Student: The target is a HIRAN domain-containing protein from Methanobrevibacter smithii, with this sequence: MTIVGTSFQKQVQFKEGMKLKLVKEPDNSYDKDAIVVYVGSDKVGYVANSSKTNFSKSSMASELKNLPKISYAWYLTDYFDYHIAKLKWE

The starting binder is an antibody Fv: VH: QVQLVQSGAEVKKPGASVKVSCKASGYTFTDLPIHWVRQAPGQGLEWMGRIFAYDGVTKYAPRLQDRVTMTRDTSTSTVYMELSSLRSEDTAVYYCARIGDTGQPGLLYWGQGTTVTVSS VL: DVVMTQSPLSLPVTLGQPASISCKSSQSLQFGNLVNALNWFQQRPGQSPRRLIYEASNRDSGVPDRFSGSGSGTDFTLKISRVEAEDVGVYYCMQVWKLPGTFGQGTRLEIK

Predicted structure:
């Protein structure tokens, strides 16, 4: 998945293996499929939900509807302009 | 059609600053970052930095980070690159560029270039 | 920083003959099994750079099919199957794996 909401980059330095908390935001007025990303208690961004902001090989928030309300991901890498995280099974 | 139109040529003295503009059209300005690349006369290309148009967050080349500032104005769909403490080696053509539309890194659309000449 | 090294730096070619340009990176540009993060550009005299190839091997729209890119990991090649007069210019590879983005030194293609 691609993480967007770039204002959070000034406050949080992403590192490979950093645990991310994913929280569905179904009452979001701009996007009913919104998934918020946290590090600890700090909101650090959203899962991308546009083909314009999403790395083409990663899943958008609208493609992750089967996730529970709260789930987890792990930061993988910076890839040029993109911030990439992955879901681990188990 | 995507267009990036830059401001005109500049002549500056050492120690001054220059601010180059890049006006974007043909797409939603806030969707995608703009990069800056420069080329000294007869030389290769040097990446200077990138700004996200949505929130103004930047990343700069380490060699330039103490002298370069990038900003944007969403109301005019324009990004700016300012280079301070100019030296003669800063004489170059400065380009703005944008990534492609299909979700992969790269620099597909380029401005026409702005010649900055630093002479004593 | 990822260092990009091109060869040759000067490439005289007879009209209608093939040309080949090498680009090597100081580290792998392969993102998993997905892509190789390499662009190729053409810069004609007095013009802005024009992207020819993205992801090492994909031609951009409007790029003639005589241009082809290949390679993976650290070793990449741009080929022109039959050089035309309009192909005169400087060719750059660029890694787009990590910021800061970095370019090769350029290869100047000339008709001899």
């Amino acid at each position: 998945m691609t993480i967007v909401g770039t204002s959070f980059q000034k406050q949080v330095q992403f590192k490979e293996g950093m645990k991310l908390k994913l929280v569905k935001e179904p009452d979001n007025s701009y996007d009913k499929d919104a998934i918020v990303v946290y590090v600890g208690s700090d909101k650090v961004g959203y899962v991308a939900n546009s083909s314009k902001t999403n790395f083409s090989k990663s899943s958008m928030a609208s493609e992750l509807k089967n996730l529970p309300k709260i789930s987890y991901a792990w930061y993988l890498t910076d890839y040029f302009d993109y911030h990439i995280a992955k879901l681990k099974w188990e | 059609q995507v267009q990036l139109v830059q401001s005109g040529a500049e002549v500056k003295k050492p120690g001054a600053s220059v601010k180059v503009s890049c006006k974007a059209s043909g797409y939603t300005f806030t969707d995608l970052p703009i990069h800056w690349v420069r080329q000294a006369p007869g030389q290769g290309l040097e990446w200077m930095g990138r700004i996200f148009a949505y929130d103004g967050v930047t990343k700069y080349a380490p060699r330039l980070q103490d002298r370069v500032t990038m900003t944007r104005d969403t109301s005019t769909s324009t990004v700016y690159m300012e280079l301070s403490s100019l030296r003669s080696e800063d004489t170059a053509v400065y380009y703005c560029a944008r990534i492609g539309d299909t979700g992969q890194p790269g620099l597909l659309y380029w401005g026409q270039g702005t010649t900055v000449t630093v002479s004593s | 920083d990822v260092v990009m090294t091109q060869s040759p730096l000067s490439l005289p070619v007879t009209l209608g003959q093939p040309a080949s340009i090498s680009c090597k990176s100081s580290q792998s540009l392969q993102f998993g099994n997905l892509v190789n993060a390499l662009n190729w550009f053409q810069q004609r005299p007095g013009q802005s750079p024009r992207r020819l190839i993205y992801e090492a091997s994909n031609r951009d729209s409007g790029v003639p099919d005589r241009f082809s890119g290949s390679g993976s990991g650290t070793d990449f090649t741009l080929k022109i199957s039959r050089v035309e007069a309009e192909d005169v210019g400087v060719y750059y590879c660029m890694q787009v794996w990590k910021l800061p983005g970095t370019f090769g030194q350029g290869t100047r293609l000339e008709i001899k």

How does it sit on the target?

Tutor: All structures and binding changes here are computed predictions, not measurements. Numbering is sequential along each chain, without an antibody scheme.

The binder centres on target Tyr79, Phe80 and Asp81. Light-chain Phe31, Val35, Ala37 and Trp97 lie against Tyr79, while light-chain Met94, Val96 and Leu99 gather around Phe80. Heavy-chain His35 touches Phe80 and hydrogen-bonds to Asp81, which also forms a salt bridge with heavy-chain Arg50. Each candidate is built on the template, meaning the best design so far, and compared with it.

Student: Is the candidate with glycine in place of heavy-chain Asp55 predicted to bind worse than the template?

Tutor: No, it is predicted to bind better, and it becomes the template. The aspartate in CDR-H2 hydrogen-bonds to the backbone of target Ser7, whereas glycine only grazes Ser7 and Phe8. However, heavy-chain Asp31 gains a hydrogen bond to target Ser7, and heavy-chain Tyr54 and Val57 settle against target Phe8 and Ser7, respectively. Removing the charged side chain may let its neighbours approach.

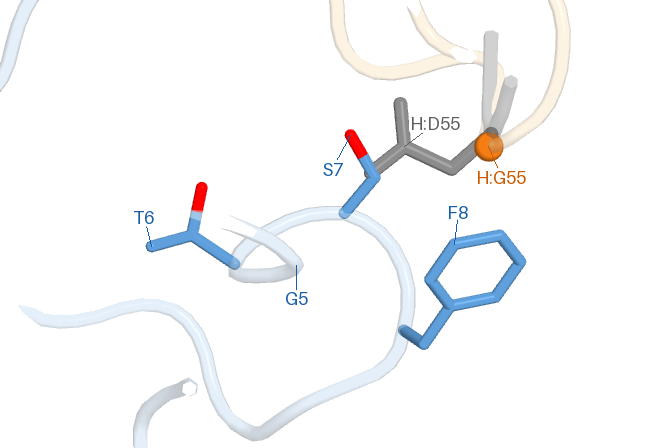
Glycine in place of heavy-chain Asp55 near target Ser7 and Phe8, with the old residue gray, the new one orange and the target blue. Dashes in these pictures mark polar contacts in a single prediction; a bond that most other predictions lack is treated as absent in the text.

Student: Can isoleucine in place of heavy-chain His35 out-bind the template in the predictions?

Tutor: No, it falls short, so histidine stays. Isoleucine makes no lasting target contact, giving up both the packing against target Phe80 and the hydrogen bond to Asp81. Heavy-chain Pro33 also loses touch with that aspartate. A branched hydrocarbon cannot hydrogen-bond, and probably fits poorly where a flat, polar ring serves two partners.

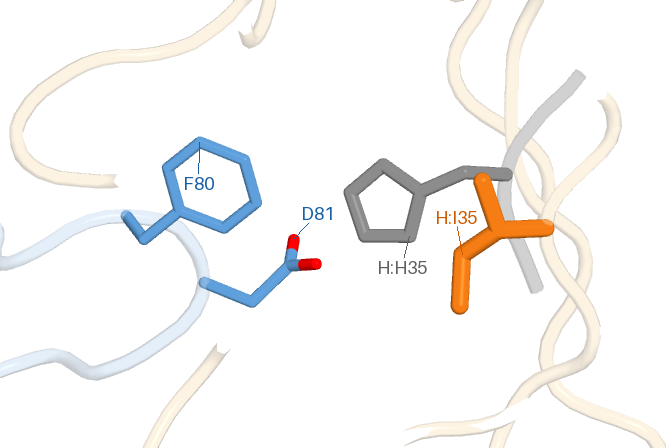
Isoleucine in place of heavy-chain His35, beside target Phe80 and Asp81.

Student: Does asparagine in place of heavy-chain Asp101 improve predicted affinity?

Tutor: No, predicted affinity is about steady, and the template is unchanged. Either residue at this CDR-H3 position only brushes target Ser51 and Lys52. Asparagine keeps the shape while removing the charge, which suggests that the charge contributes little despite the nearby lysine.

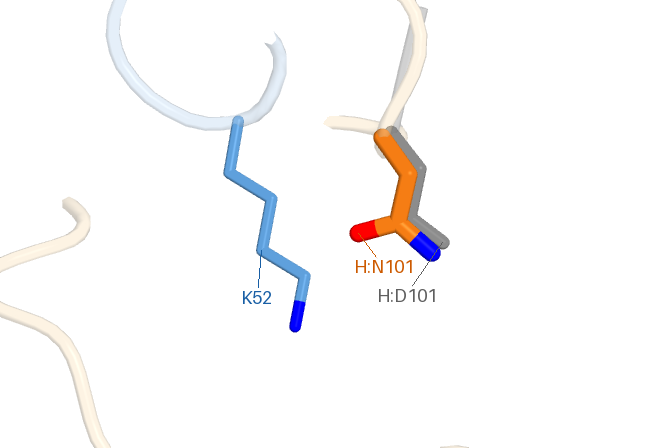
Asparagine in place of heavy-chain Asp101, near target Lys52.

Student: Does glycine in place of heavy-chain Tyr54 do anything to binding?

Tutor: Yes, it strengthens modelled binding, and the edit is carried forward. The tyrosine rests against target Phe8, while glycine hardly reaches Ser7 or Phe8. Heavy-chain Asp31 also loses its bond to target Ser7. In exchange, heavy-chain Phe52 packs against that serine, the heavy-chain Gly55 backbone hydrogen-bonds to it, and heavy-chain Val57 reaches target Gln11. A smaller, more flexible loop seems to fit well enough to outweigh the aromatic contact.

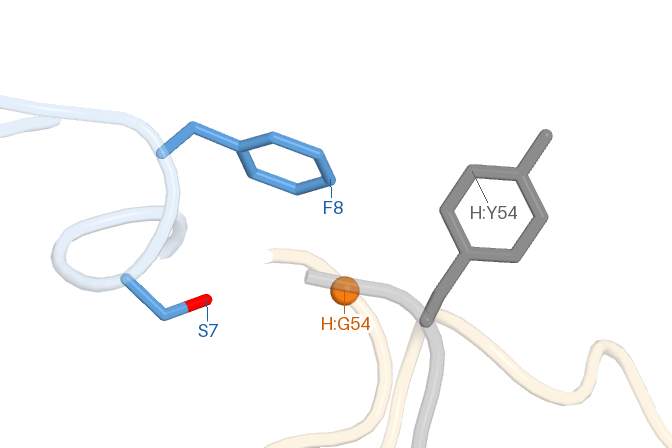
Glycine in place of heavy-chain Tyr54, near target Ser7 and Phe8.

Student: Compare glutamine in place of heavy-chain His35 with the template: which is expected to bind more tightly?

Tutor: The template, so it stays. Glutamine preserves the hydrogen bond to target Asp81 but not the packing against Phe80. Heavy-chain Arg50 gains packing against Asp81, yet light-chain Met94 leaves Phe80 and heavy-chain Gln104 loses a hydrogen bond to target Ser56. Histidine's polar bond alone is apparently insufficient.

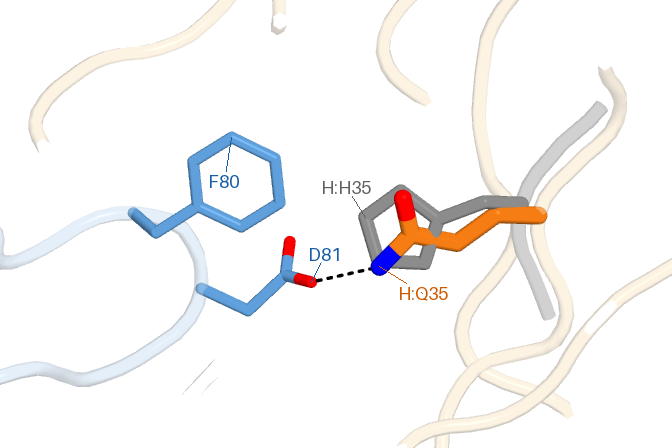
Glutamine in place of heavy-chain His35, beside target Phe80 and Asp81.

Student: Is aspartate in place of heavy-chain Leu107 bad news for binding?

Tutor: Yes, predicted binding suffers greatly, and leucine is kept. This CDR-H3 leucine lies against target Phe80. With aspartate, the binder cannot be placed reliably, so there are no new contacts to interpret. A likely cause is the cost of stripping water from a charge beside a nonpolar ring.

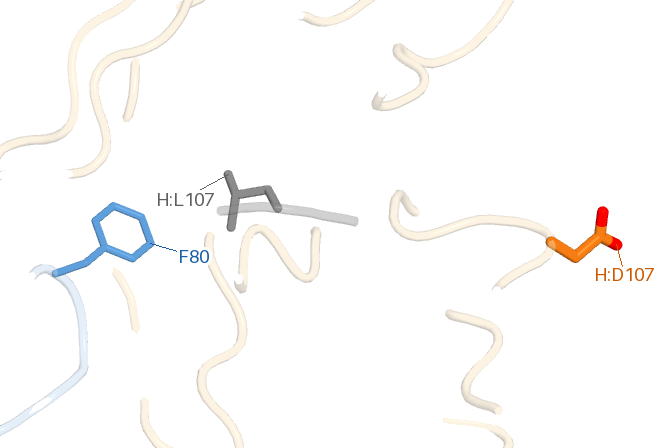
Aspartate in place of heavy-chain Leu107 near target Phe80, with the candidate laid onto the template's pose.

Student: Is the candidate with tyrosine in place of light-chain Val96 worse at binding than the template?

Tutor: Yes, it is predicted to be far worse, so valine stays. The valine in CDR-L3 touches target Phe80. Tyrosine touches both Tyr79 and Phe80, but heavy-chain Gln104 loses its bond to target Ser56. The large ring may crowd the centre of the interface, costing more than its extra contact returns.

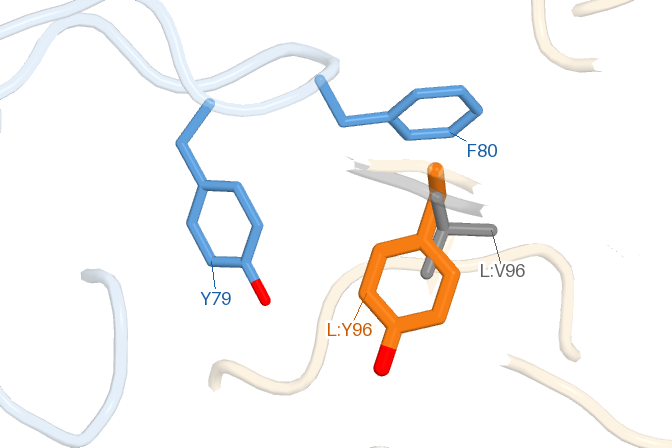
Tyrosine in place of light-chain Val96, beside target Tyr79 and Phe80.

Student: Can phenylalanine in place of light-chain Leu99 out-bind the template?

Tutor: No, its computed binding falls short, and the edit is dropped. Both side chains meet target Phe80, but with phenylalanine, light-chain Met94 loses that ring and the heavy-chain Gly103 backbone loses a hydrogen bond to target Ser56. Since both are nonpolar, size and shape are the likelier problem.

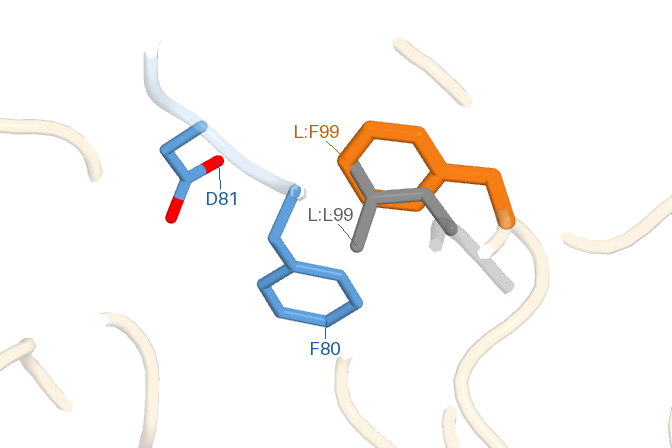
Phenylalanine in place of light-chain Leu99, beside target Phe80 and Asp81.

Student: Tell me whether alanine in place of heavy-chain Pro105 improves affinity.

Tutor: Yes, predicted affinity improves, and this candidate becomes the template. The proline in CDR-H3 contacts target Tyr79, Phe80 and Tyr82, and alanine keeps the first two. Light-chain Val35 gains target Phe55, while light-chain Met94 loses Phe80. That trade does not clearly explain the gain, though removing proline's rigid ring may let the loop settle more comfortably.

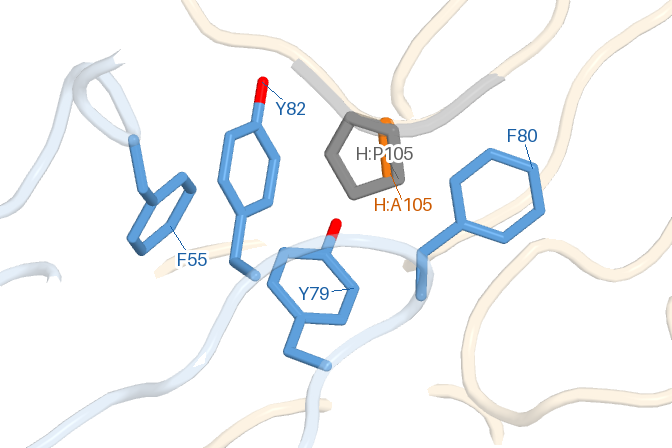
Alanine in place of heavy-chain Pro105, among target Phe55, Tyr79, Phe80 and Tyr82.

Student: Between lysine in place of heavy-chain His35 and the template, which is modelled to bind more tightly?

Tutor: The template, by a wide margin, so histidine remains. Lysine forms a salt bridge with target Asp81 but gives up Phe80, as do heavy-chain Ile99 and Leu107. Heavy-chain Gln104 loses its bond to target Ser56, although the heavy-chain Gly103 backbone gains one to target Tyr82. Like isoleucine and glutamine, lysine lacks histidine's contact with Phe80, and its charge may further disturb the nonpolar cluster.

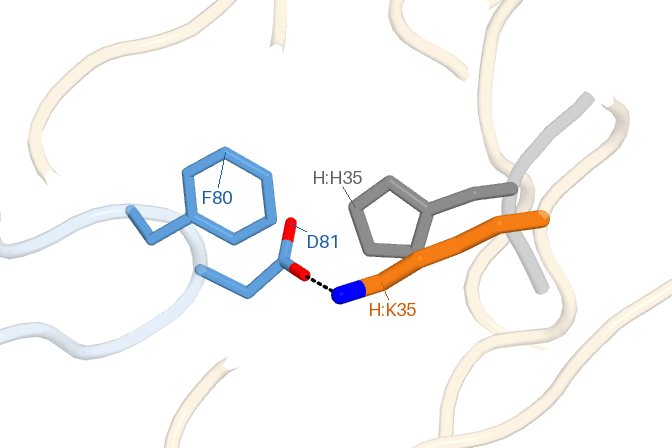
Lysine in place of heavy-chain His35, beside target Phe80 and Asp81.

Student: Is isoleucine in place of light-chain Val35 bad news for binding?

Tutor: Yes, modelled binding suffers, so valine is retained. In CDR-L1 it touches target Phe55, Lys57 and Tyr79, whereas isoleucine misses Tyr79. Light-chain Leu34 also loses target Lys57, while light-chain Trp97 gains target Thr77. The fit appears snug enough that one extra carbon shifts the packing.

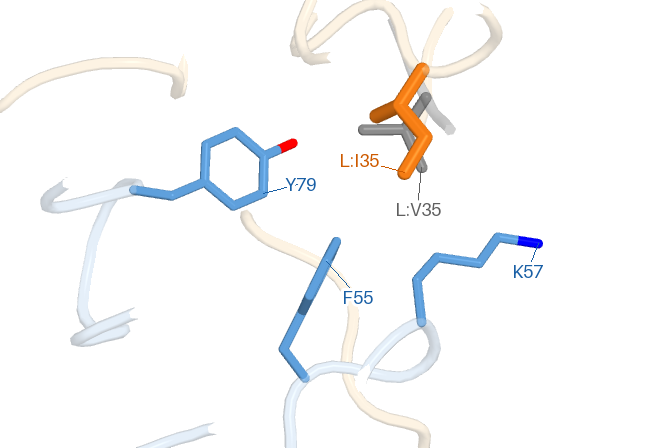
Isoleucine in place of light-chain Val35, among target Phe55, Lys57 and Tyr79.

Student: Is the candidate with valine in place of heavy-chain Asp31 predicted to bind worse than the template?

Tutor: No, it is about equivalent, and the template stands. In the template, this CDR-H1 aspartate rests against target Thr53. Valine only skims it, and heavy-chain Leu32 loses that contact too. Packing at Thr53 therefore seems to matter little.

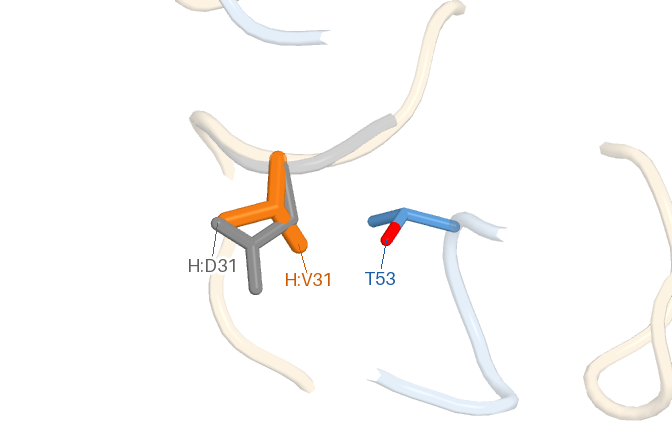
Valine in place of heavy-chain Asp31, near target Thr53.

Student: Can phenylalanine in place of heavy-chain Pro33 out-bind the template?

Tutor: No, it is predicted to fall far short, so proline stays. Both residues contact target Asp81. Heavy-chain Arg50 gains a hydrogen bond to the target Phe80 backbone, and heavy-chain Ile99 gains target Asp81 and Tyr82. But heavy-chain Val57 loses target Gln11, and light-chain Phe31 loses target Leu76 and Ile84. Losses on both chains suggest that the bulky ring tilts the whole binder.

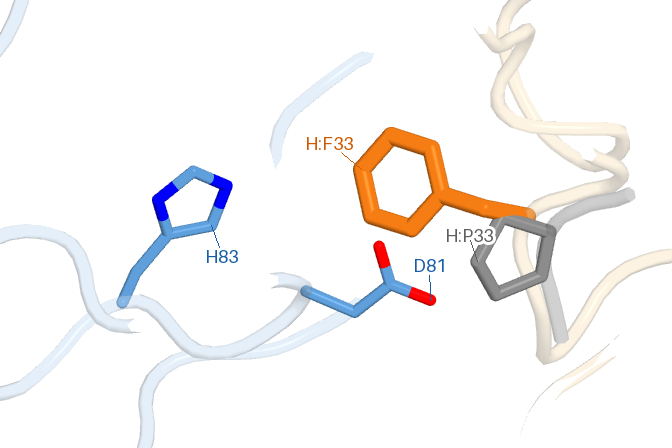
Phenylalanine in place of heavy-chain Pro33, beside target Asp81 and His83.

Student: Does glutamate in place of heavy-chain Val57 improve affinity?

Tutor: No, computed affinity drops, and the edit is left behind. Valine touches target Ser7 and Gln11, while glutamate keeps only Ser7. A compact, uncharged side chain probably sits against this surface more readily than a long one whose charge prefers water.

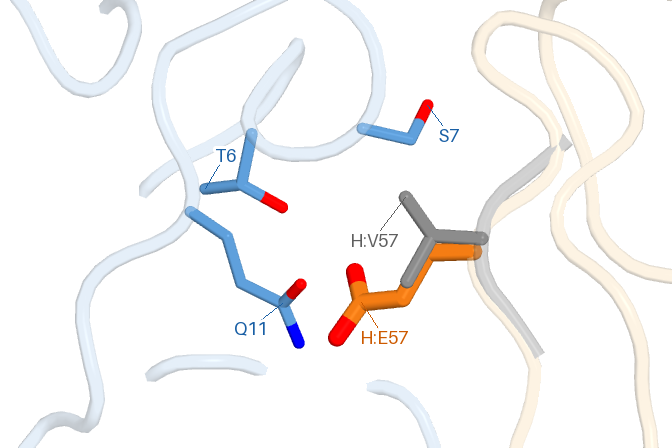
Glutamate in place of heavy-chain Val57, near target Thr6, Ser7 and Gln11.

Student: Does glycine in place of heavy-chain Asp101 do anything to binding?

Tutor: Yes, it weakens predicted binding, so aspartate stays. Both residues only graze target Ser51 and Lys52, and light-chain Met94 even regains target Phe80, so the contacts do not explain the drop. Since asparagine is tolerated, a side chain of that size may help hold the loop's shape.

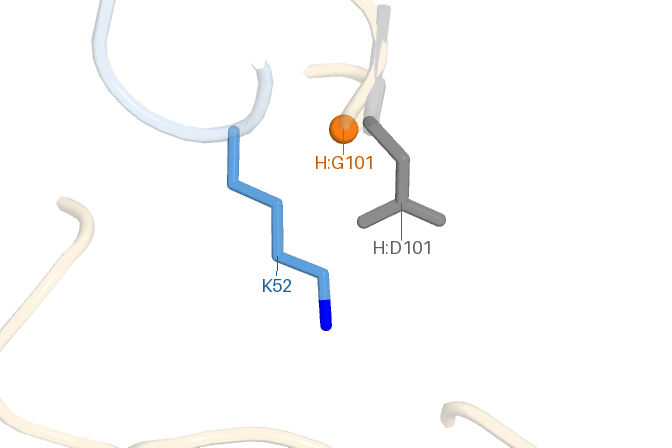
Glycine in place of heavy-chain Asp101, near target Lys52.

Student: Which design is best overall?

Tutor: The one with glycine in place of both heavy-chain Tyr54 and Asp55, and alanine in place of heavy-chain Pro105. It is predicted to bind far better than the start, with a confidently modelled interface. Its sequence is: VH: QVQLVQSGAEVKKPGASVKVSCKASGYTFTDLPIHWVRQAPGQGLEWMGRIFAGGGVTKYAPRLQDRVTMTRDTSTSTVYMELSSLRSEDTAVYYCARIGDTGQAGLLYWGQGTTVTVSS VL: DVVMTQSPLSLPVTLGQPASISCKSSQSLQFGNLVNALNWFQQRPGQSPRRLIYEASNRDSGVPDRFSGSGSGTDFTLKISRVEAEDVGVYYCMQVWKLPGTFGQGTRLEIK

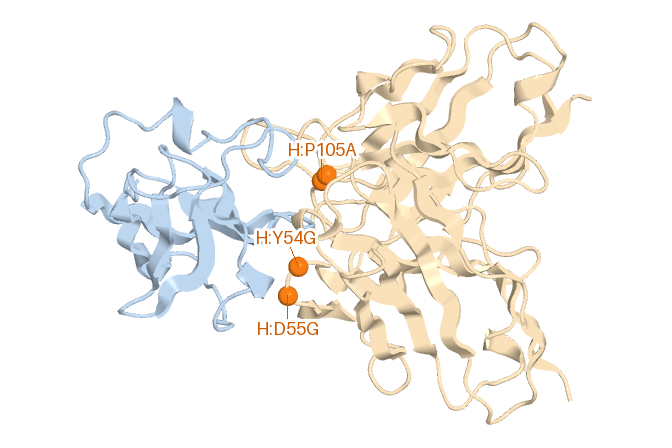
The whole final complex, with the target pale blue, the binder pale orange and the side chains that differ from the start as orange spheres.

Student: What does this target want from a binder?

Tutor: The predictions favor a close-fitting nonpolar surround for target Tyr79 and Phe80. It comes from moderately sized side chains at heavy-chain Ile99 and Leu107 and light-chain Val35, Val96 and Leu99, with a small alanine at heavy-chain 105. Heavy-chain 35 is best served by histidine, which meets both target Phe80 and Asp81, and heavy-chain 33 by the compact proline. The aromatic light-chain Phe31 and Trp97, the hydrogen bonds of light-chain Lys98 and the salt bridge of heavy-chain Arg50 persist, though no edit tests them.

Near target Ser7, the predictions favor glycines at heavy-chain 54 and 55 with valine at 57. Heavy-chain 31 tolerates valine, and heavy-chain 101 accepts asparagine but fares worse with glycine. Above all, they favor avoiding new charge or extra bulk around target Tyr79, Phe80 and Asp81, even when it adds a contact.